Substitutions in an antibody Fv modelled against holo-[acyl-carrier-protein] synthase

The target is holo-[acyl-carrier-protein] synthase from a Nitrospinota bacterium, and the sequence used may represent one domain of it. The site is a largely helical surface with a short loop, mixing charged, polar and nonpolar side chains.

Target sequence: MIDFSATLAGGPAIRAGVDICSQYRIRHAAERHGERFIHQVFTEREIAYCSTQADPYPSYTARFAAKEAVMKLLGKGVWVIPFTNVEVGRGAEGRPFIILTGKAEELARELGIKSMDVTISHEKDGYAVAFVTALADPKKPSSGR

Starting Fv: VH: QVQLVQSGAELKKPGSSVKVSCKASGYTFTRYYMNWVKQAPGQGLEWIGRIDPLIDETHYNQDFKDKATLTVDKSTNTAYMELSSLRSEDTAVYYCARRKYGALADWGQGTLVTVSS VL: DIQMTQSPSTLSASVGDRVTITCKASENIYKYLSWYQQKPGKAPKLLIYGASTLQTGVPSRFSGSGSGTDFTLTISSLQPDDFATYYCGQNKGNTSTFGQGTKVEVK

In silico complex, binder last:
């Protein structure tokens, strides 16, 4: 038996997060709270990109799922991290990537995160799922507090 | 406090070019698109294009694709618009404007470019 | 590109009047619509973004409504400072388009 919660001390740590989000939830929140919800959750680059789509809400939903997946990966505990501190960008060939700023960046550095990758899948009128992985420096011994 | 300070008025001859600057302060320059807008005398507003200062990606109004070139200098937080092959119809006030809230939230004071023969 | 049709082109009004300006998009722009005020010799000023959200510092007599293709700017009780030219602007996608403007003049 290998206990991976303890066995990887001294080797690279693997972190993951996943989230699934209903497009209905995002549309409903935007309808109830107006543009304040959109601007509190999404960055200007994310809003601009989503607006290039015939219907922006599948893309908003995908980005919300990615932000939640990153928050789970970071394991934020008592941290309060604004959603805009996690940005989903589009790289070459439209490949998504994660940009961290502010509190999210600070926590990622504290955790020793060296790389992060994201993949997103969604339906036109349904759900979006985002899966995020990261490699981090070896975990510190928990007895060293 | 957000400020966008543009370079001064220009008097140009037809066929020449002009480069208008827009120096930004009071915010993180690379987080927001910089836009440029034309207003000919007595006319409405006409969008020229925008630039993402982080990656230098540009989008242009098709009417300005062969007229305007947008650039940035991240080290000085300055956006530039160059107009080429100037003609009399290029006489206008030109504004830079920062996109925030999905809108043109902060505007420069404007730069008058006059093209006369 | 998306065209914005603004009406009326000119509007004569008195202080205290309710003023309504409309803007129509050639296709669905959701709520990617803003309203600007411009006075002679000055840069435009953002009034409303996201169709209905007031920019900080803008008086509550200004309001915006609409989504999709039809949008309205309302001034509930016109003040002397409100005589100006008003523009709608759309920011859906990679380009932006302005309406042709509405000049609000003293009656």
């Amino acid at each position: 038996m290998i206990d991976f919660s303890a066995t990887l001390a001294g080797g690279p740590a693997i972190r993951a997060g996943v989230d699934i989000c209903s497009q209905y939830r995002i549309r409903h929140a935007a309808e109830r709270h107006g543009e304040r919800f959109i601007h509190q959750v999404f960055t200007e680059r994310e809003i601009a990109y989503c607006s290039t789509q015939a219907d922006p809400y599948p893309s908003y939903t995908a980005r919300f799922a990615a932000k939640e997946a990153v928050m789970k990966l970071l394991g934020k505990g008592v941290w309060v991290i604004p959603f805009t501190n996690v940005e989903v960008g589009r790289g070459a060939e439209g490949r998504p990537f994660i940009i961290l700023t502010g509190k999210a960046e600070e926590l990622a550095r504290e955790l020793g995160i060296k790389s992060m990758d994201v993949t997103i899948s969604h339906e036109k009128d349904g759900y979006a799922v985002a899966f995020v992985t990261a490699l981090a420096d070896p975990k510190k011994p928990s007895s060293g507090r | 406090q957000v400020q966008l300070v543009q370079s001064g008025a220009e008097l140009k001859k037809p066929g020449s070019s002009v480069k208008v600057s827009c120096k930004a302060s009071g915010y993180t320059f690379t987080r927001y698109y910089m836009n440029w807008v034309k207003q000919a005398p007595g006319q409405g507003l006409e969008w020229i294009g925008r630039i993402d200062p982080l990656i230098d990606e540009t989008h242009y109004n098709q009417d300005f694709k062969d007229k305007a070139t947008l650039t940035v200098d991240k080290s000085t937080n300055t956006a530039y618009m160059e107009l080429s092959s100037l003609r009399s119809e290029d006489t206008a006030v030109y504004y830079c404007a920062r996109r925030k809230y999905g809108a043109l939230a902060d505007w420069g004071q404007g730069t008058l470019v006059t093209v006369s023969s | 590109d998306i065209q914005m049709t603004q009406s009326p082109s000119t509007l004569s009004a008195s202080v205290g009047d309710r003023v309504t300006i409309t803007c129509k998009a050639s296709e669905n722009i959701y709520k990617y619509l803003s309203w600007y005020q411009q006075k002679p010799g000055k840069a435009p000023k953002l009034l409303i973004y996201g169709a209905s959200t007031l920019q900080t510092g803008v008086p509550s007599r200004f309001s915006g409504s609409g989504s999709g293709t039809d949008f309205t700017l309302t001034i509930s009780s016109l003040q002397p400072d409100d005589f100006a030219t008003y523009y709608c602007g759309q920011n859906k996608g990679n380009t932006s388009t302005f309406g042709q403007g509405t000049k609000v003049e003293v009656k």

All structures and binding effects described here are computed by a structure prediction model, not measured at the bench. Heavy- and light-chain residues carry the prefixes H: and L:, while target residues have none. Numbering is sequential along each chain.

At the start, H:Asp52 forms a salt bridge with Arg45, H:Tyr33 lies against Arg45 and Ala48, and the CDR-H3 backbone hydrogen-bonds to His39 and Glu44. The light chain mainly covers the stretch from Ser51 to Pro56. Each mutant is made from, and compared with, the working design, meaning the best so far.

Valine in place of H:Arg99, in CDR-H3, is predicted to destabilize the complex. The arginine only grazes Glu44 and Ala48, and valine grazes Glu44 alone, while CDR-L3 loses hydrogen bonds to the backbone of Ser51 and Gln53. A positive charge near Glu44 may be useful even without close contact.

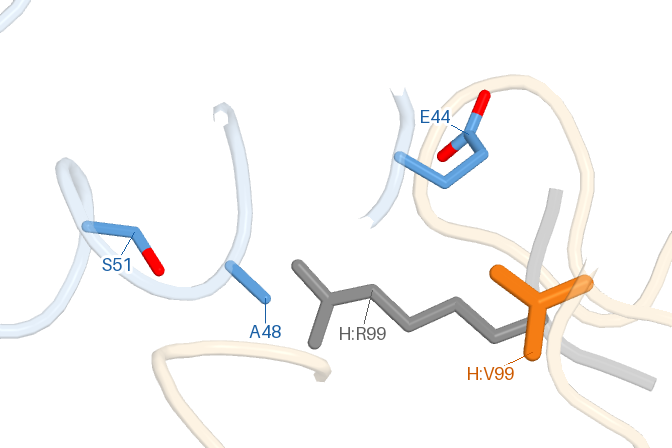
Valine in place of H:Arg99 is shown with Glu44, Ala48 and Ser51, with the old side chain gray, the new one orange and target residues blue. Here and below, any dashes link polar atoms that lie close in one sampled model; only those that persist from model to model count as bonds in the text.

Aspartate in place of H:Arg99, together with phenylalanine in place of L:Tyr30 in CDR-L1, underperforms severely in silico. The tyrosine hydrogen-bonds to the Ala54 backbone and rests on Asp55 and Pro56, but the mutant cannot be placed reliably, so its contacts are unknown. Repulsion between aspartate and Glu44, loss of the tyrosine hydroxyl, or both could be responsible.

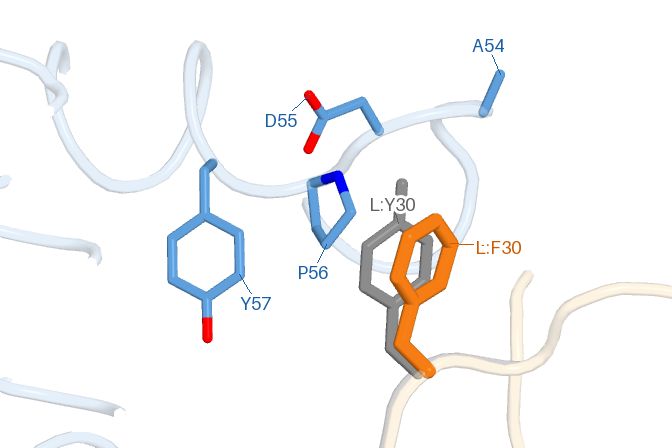
Phenylalanine in place of L:Tyr30 is overlaid on the earlier design's pose, with Ala54, Asp55, Pro56 and Tyr57.

Threonine in place of H:Tyr32, in CDR-H1, leaves predicted stability about the same and is not adopted. Both side chains sit against Glu44, suggesting that this contact does not require an aromatic ring.

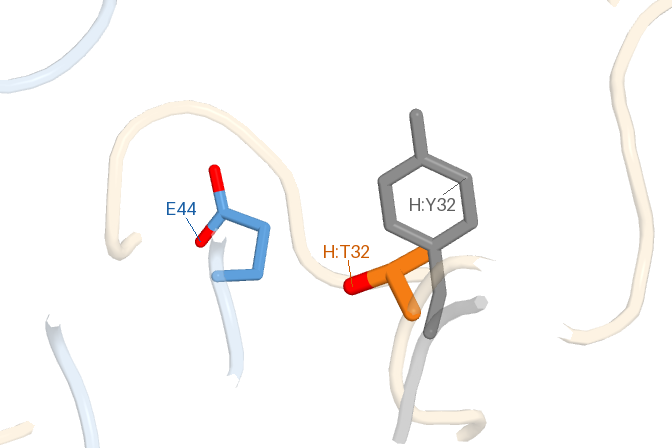
Threonine in place of H:Tyr32 is shown beside Glu44.

With valine in place of H:Arg31, also in CDR-H1, the mutant underperforms in silico. Arginine brushes Glu44, Arg45, Thr84 and Thr101, whereas valine stays marginally in touch with only Glu44 and Arg45, and L:Lys92 loses its hydrogen bond to the Gln53 backbone. A short, branched hydrocarbon may be ill suited to this polar rim.

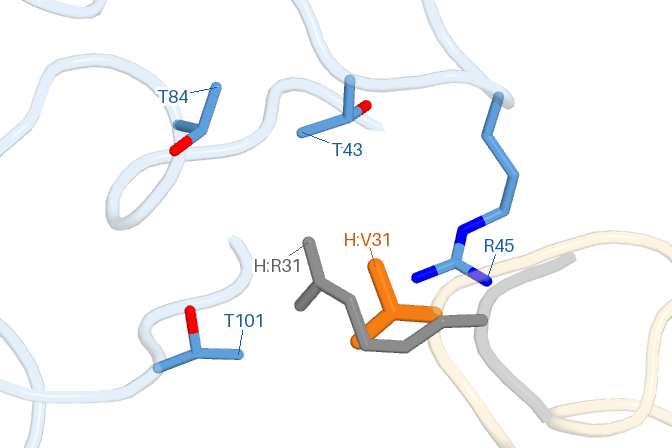
Valine in place of H:Arg31 appears with Thr43, Arg45, Thr84 and Thr101.

Tyrosine in place of L:Gly50 in CDR-L2, combined with histidine in place of L:Gly93 in CDR-L3, is predicted to destabilize the complex greatly. In the working design, L:Gly50 just reaches Glu35, and the L:Gly93 backbone hydrogen-bonds to Ser51. No dependable arrangement emerges for the mutant. Either position may lack room for a ring, but their effects cannot be separated.

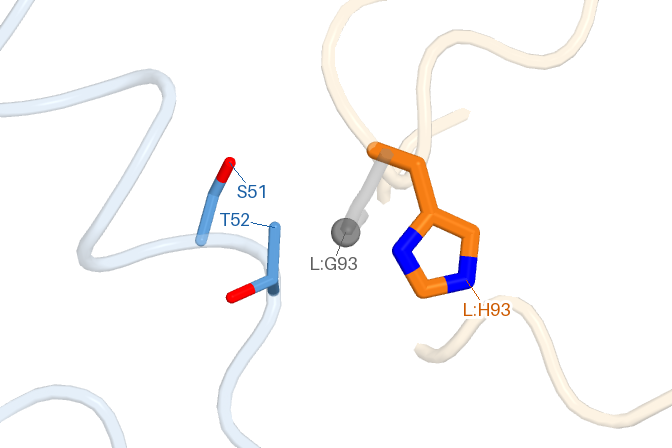
Histidine in place of L:Gly93 is shown with Ser51 and Thr52.

Tyrosine in place of L:Lys31, in CDR-L1, underperforms in silico. Both residues make only glancing contact with Glu35. Elsewhere H:Leu54 settles against Arg45, but L:Tyr49 no longer packs against His39, and CDR-L3 loses hydrogen bonds to the Ser51 and Gln53 backbone. Lysine's attraction to Glu35 may help position the light chain.

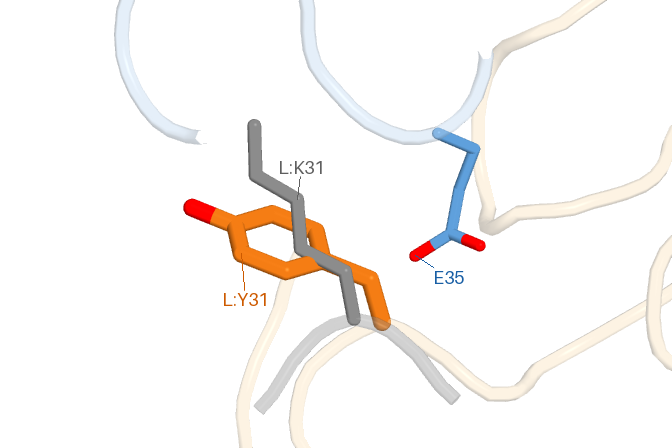
Tyrosine in place of L:Lys31 is drawn with Glu35.

Serine in place of L:Gly93 is predicted to destabilize the complex. Glycine's backbone hydrogen bonding to Ser51 gives way to faint contact with Ser51 and Thr52, and new packing of H:Arg99 against Ala48 and L:Asn94 against Thr52 does not compensate. Glycine probably permits a close backbone approach that even a small side chain disturbs, which also fits the earlier mutant containing histidine here.

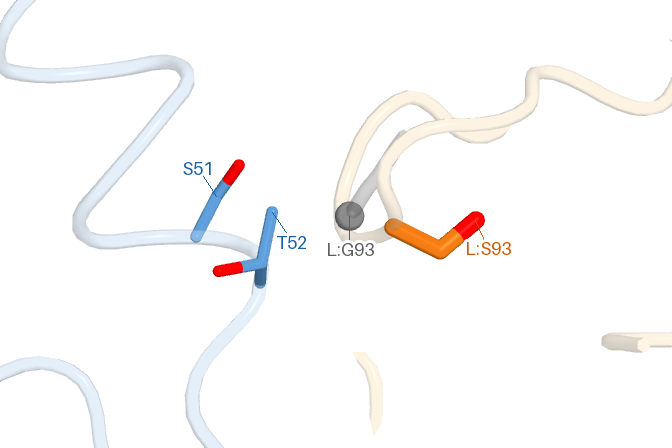
Serine in place of L:Gly93 appears with Ser51 and Thr52.

Lysine in place of H:Arg31 outperforms the starting Fv in silico, and this mutant becomes the working design. Lysine keeps the light contact with Glu44 and Arg45 and drops that with Thr84 and Thr101. Valine does the same with the opposite outcome, so these contacts do not explain the gain. The rim may prefer a flexible, charged side chain that is smaller than arginine.

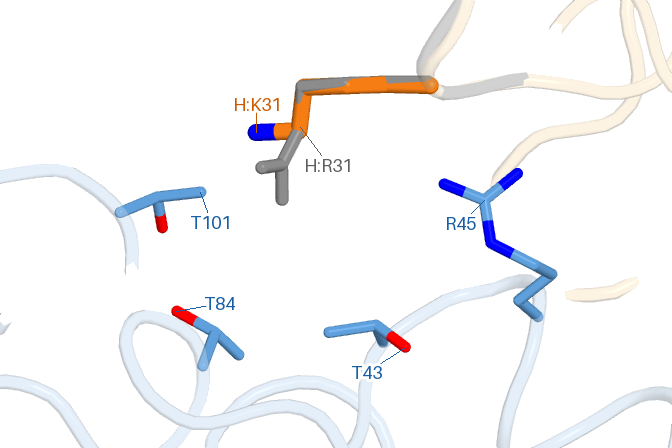
Lysine in place of H:Arg31 is shown with Thr43, Arg45, Thr84 and Thr101.

Phenylalanine in place of L:Tyr32, in CDR-L1, is predicted to stabilize the complex and is carried forward. The ring still lies against Ser51 and Pro56, although the hydrogen bond to Tyr60 is gone. That bond may not repay the cost of stripping water from the hydroxyl, leaving packing as the ring's useful contribution.

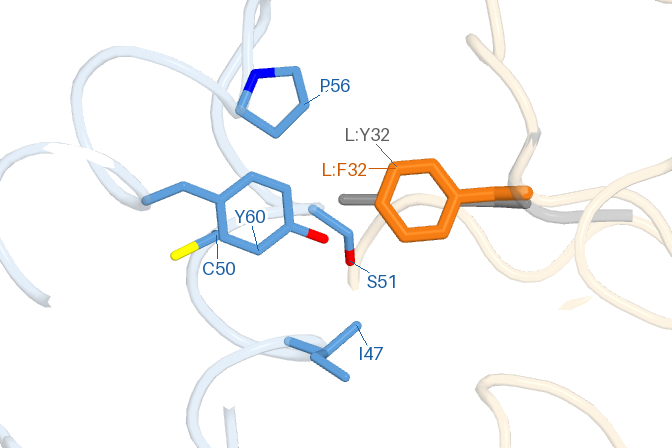
Phenylalanine in place of L:Tyr32 is drawn among Ile47, Cys50, Ser51, Pro56 and Tyr60.

A mutant with leucine in place of H:Tyr33, in CDR-H1, and serine in place of L:Tyr30 underperforms in silico. Leucine scarcely reaches Arg45 and Ala48, which the ring had covered, although H:Asp52 now packs against Arg45. In the working design, L:Tyr30 hydrogen-bonds to Asp55 and lies along Asp55, Pro56 and Tyr57, whereas serine makes no consistent contact. Lost aromatic surface is a likely cause, though each substitution's share is unknown.

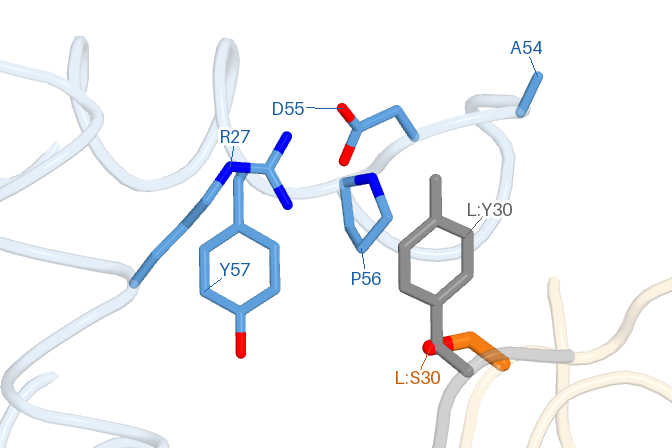
Serine in place of L:Tyr30 is shown with Arg27, Ala54, Asp55, Pro56 and Tyr57.

Arginine in place of H:Tyr32 is essentially neutral in silico, and the working design stands. Arginine preserves the packing against Glu44 and adds a salt bridge to it. The attraction may be offset by the cost of desolvating the charges and ordering a flexible side chain.

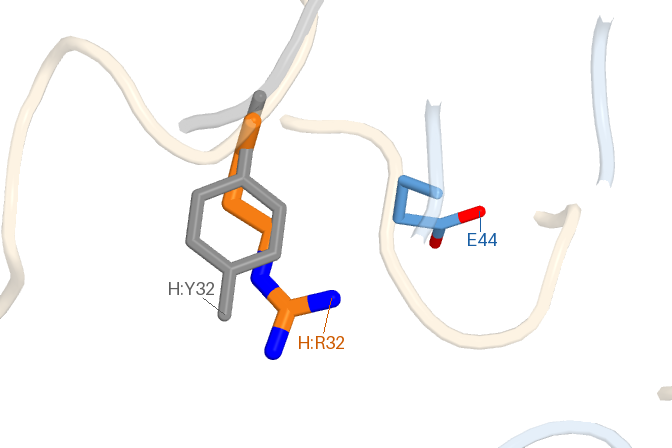
Arginine in place of H:Tyr32 appears beside Glu44.

Phenylalanine in place of H:Tyr32, paired with isoleucine in place of L:Thr53 in CDR-L2, makes little difference to predicted stability, and neither is kept. Phenylalanine meets Glu44 as tyrosine does. Isoleucine packs against Glu35 and Arg36, where threonine only skims Glu35, and L:Phe32 trades Pro56 for Ile47. Extra nonpolar contact with these charged residues seems to offer little, although opposing effects could cancel.

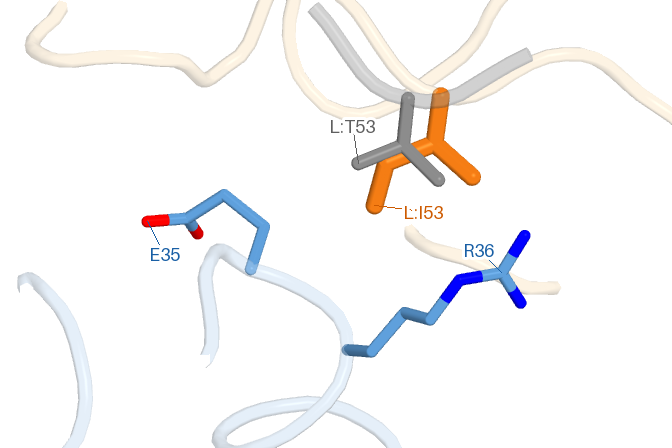
Isoleucine in place of L:Thr53 is shown with Glu35 and Arg36.

Aspartate in place of H:Tyr33 is predicted to destabilize the complex severely. Packing against Arg45 and Ala48 disappears, and aspartate finds no lasting partner despite the nearby arginine. In keeping with the leucine-containing mutant, the position appears to need a broad ring, and a carboxylate may also be repelled by Glu44.

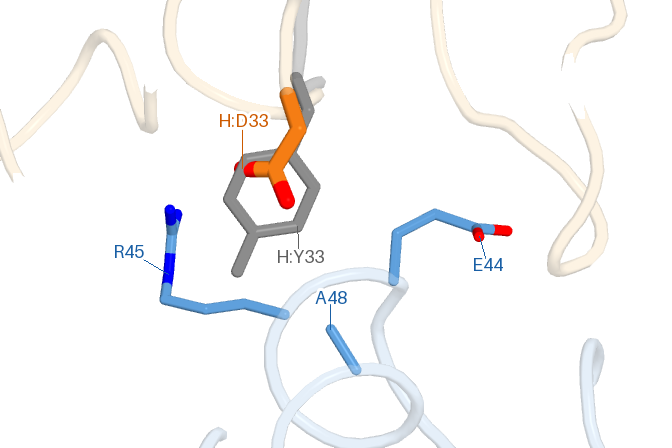
Aspartate in place of H:Tyr33 is drawn with Glu44, Arg45 and Ala48.

With phenylalanine in place of H:Tyr33 and serine in place of H:Gly102, in CDR-H3, the mutant outperforms the working design in silico and replaces it. Phenylalanine retains the packing against Arg45 and Ala48, and serine retains the backbone hydrogen bond to Glu44. H:Asp52 gains packing against Arg45, while L:Phe32 shifts from Pro56 to Ile47. The tyrosine hydroxyl appears dispensable, but the gain cannot be assigned to either substitution alone.

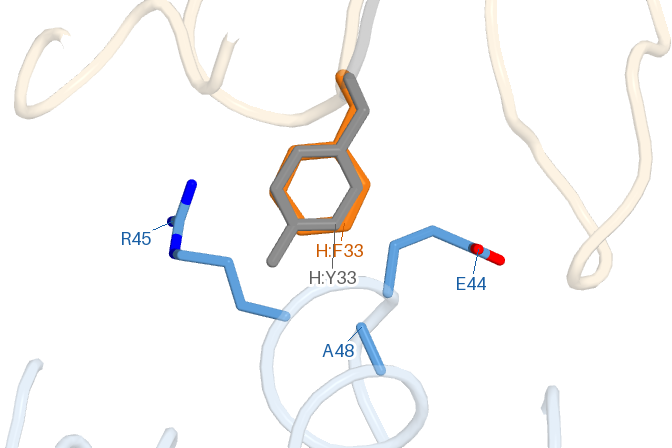
Phenylalanine in place of H:Tyr33 appears with Glu44, Arg45 and Ala48.

Glutamate in place of H:Lys100, in CDR-H3, together with glutamine in place of L:Tyr30, underperforms by a wide margin in silico and is not retained. Like lysine, glutamate only grazes Glu44, but it carries the same charge as that residue. Glutamine keeps the tyrosine's contact with Pro56 but not with Asp55. L:Lys31 also loses its packing against Glu35, and L:Lys92 its hydrogen bonds to the Ser51 and Gln53 backbone. Charge repulsion and loss of the ring may both contribute.

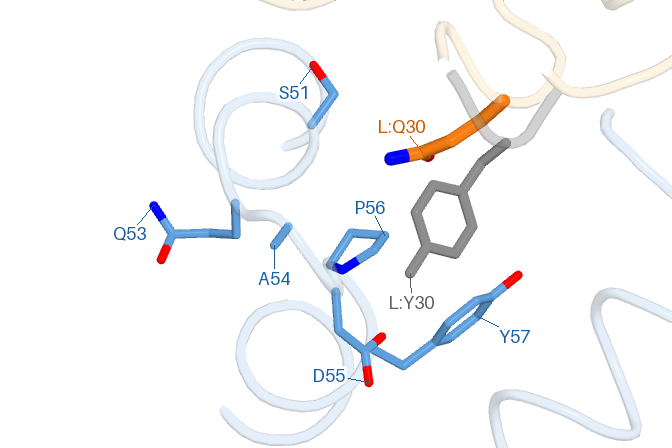
Glutamine in place of L:Tyr30 is shown with Ser51, Gln53, Ala54, Asp55, Pro56 and Tyr57.

The best design overall carries H:Lys31, H:Phe33, H:Ser102 and L:Phe32. It far outperforms the starting Fv in silico, and its interface is predicted with confidence.

Final Fv: VH: QVQLVQSGAELKKPGSSVKVSCKASGYTFTKYFMNWVKQAPGQGLEWIGRIDPLIDETHYNQDFKDKATLTVDKSTNTAYMELSSLRSEDTAVYYCARRKYSALADWGQGTLVTVSS VL: DIQMTQSPSTLSASVGDRVTITCKASENIYKFLSWYQQKPGKAPKLLIYGASTLQTGVPSRFSGSGSGTDFTLTISSLQPDDFATYYCGQNKGNTSTFGQGTKVEVK

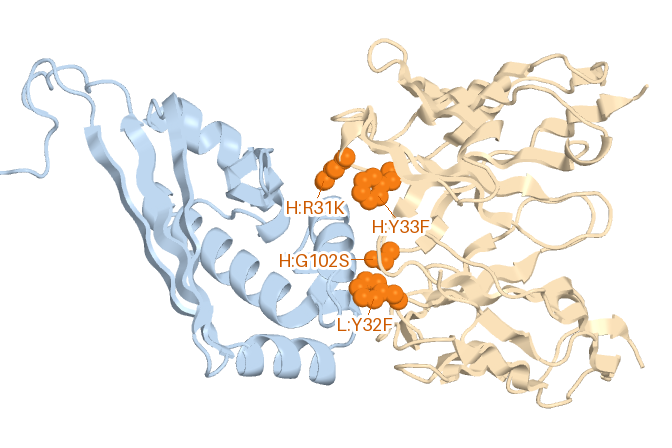
The whole final complex is shown with the target pale blue, the binder pale orange and side chains that differ from the start as orange spheres.

The predictions favor a binder that engages Glu44 and Arg45 with its heavy chain and the Ser51 to Pro56 stretch with its light chain. In the final model, Arg45 forms a salt bridge with H:Asp52, hydrogen-bonds to the H:Thr30 backbone and lies against H:Phe33 and H:Leu54. Glu44 pairs with H:Arg99 and hydrogen-bonds to the backbone of H:Tyr101 and H:Ser102, while H:Tyr101 and L:Tyr49 contact His39. L:Lys92 and L:Gly93 hydrogen-bond to Ser51, L:Phe32 rests on Ile47 and Ser51, and L:Tyr30 covers Asp55 and Pro56.

The favored side chains are an aromatic ring at H:33, phenylalanine at L:32, glycine at L:93, lysine at H:31, and positive residues at H:99 and L:31, near the target's glutamates. Tyrosine at L:30 and lysine at H:100 also seem worth keeping, although that evidence comes only from paired substitutions. H:32 tolerates varied side chains without clear gain. The predictions argue against acidic residues near Glu44, smaller replacements for the rings facing Arg45 and Pro56, and added bulk where CDR-L3 meets Ser51.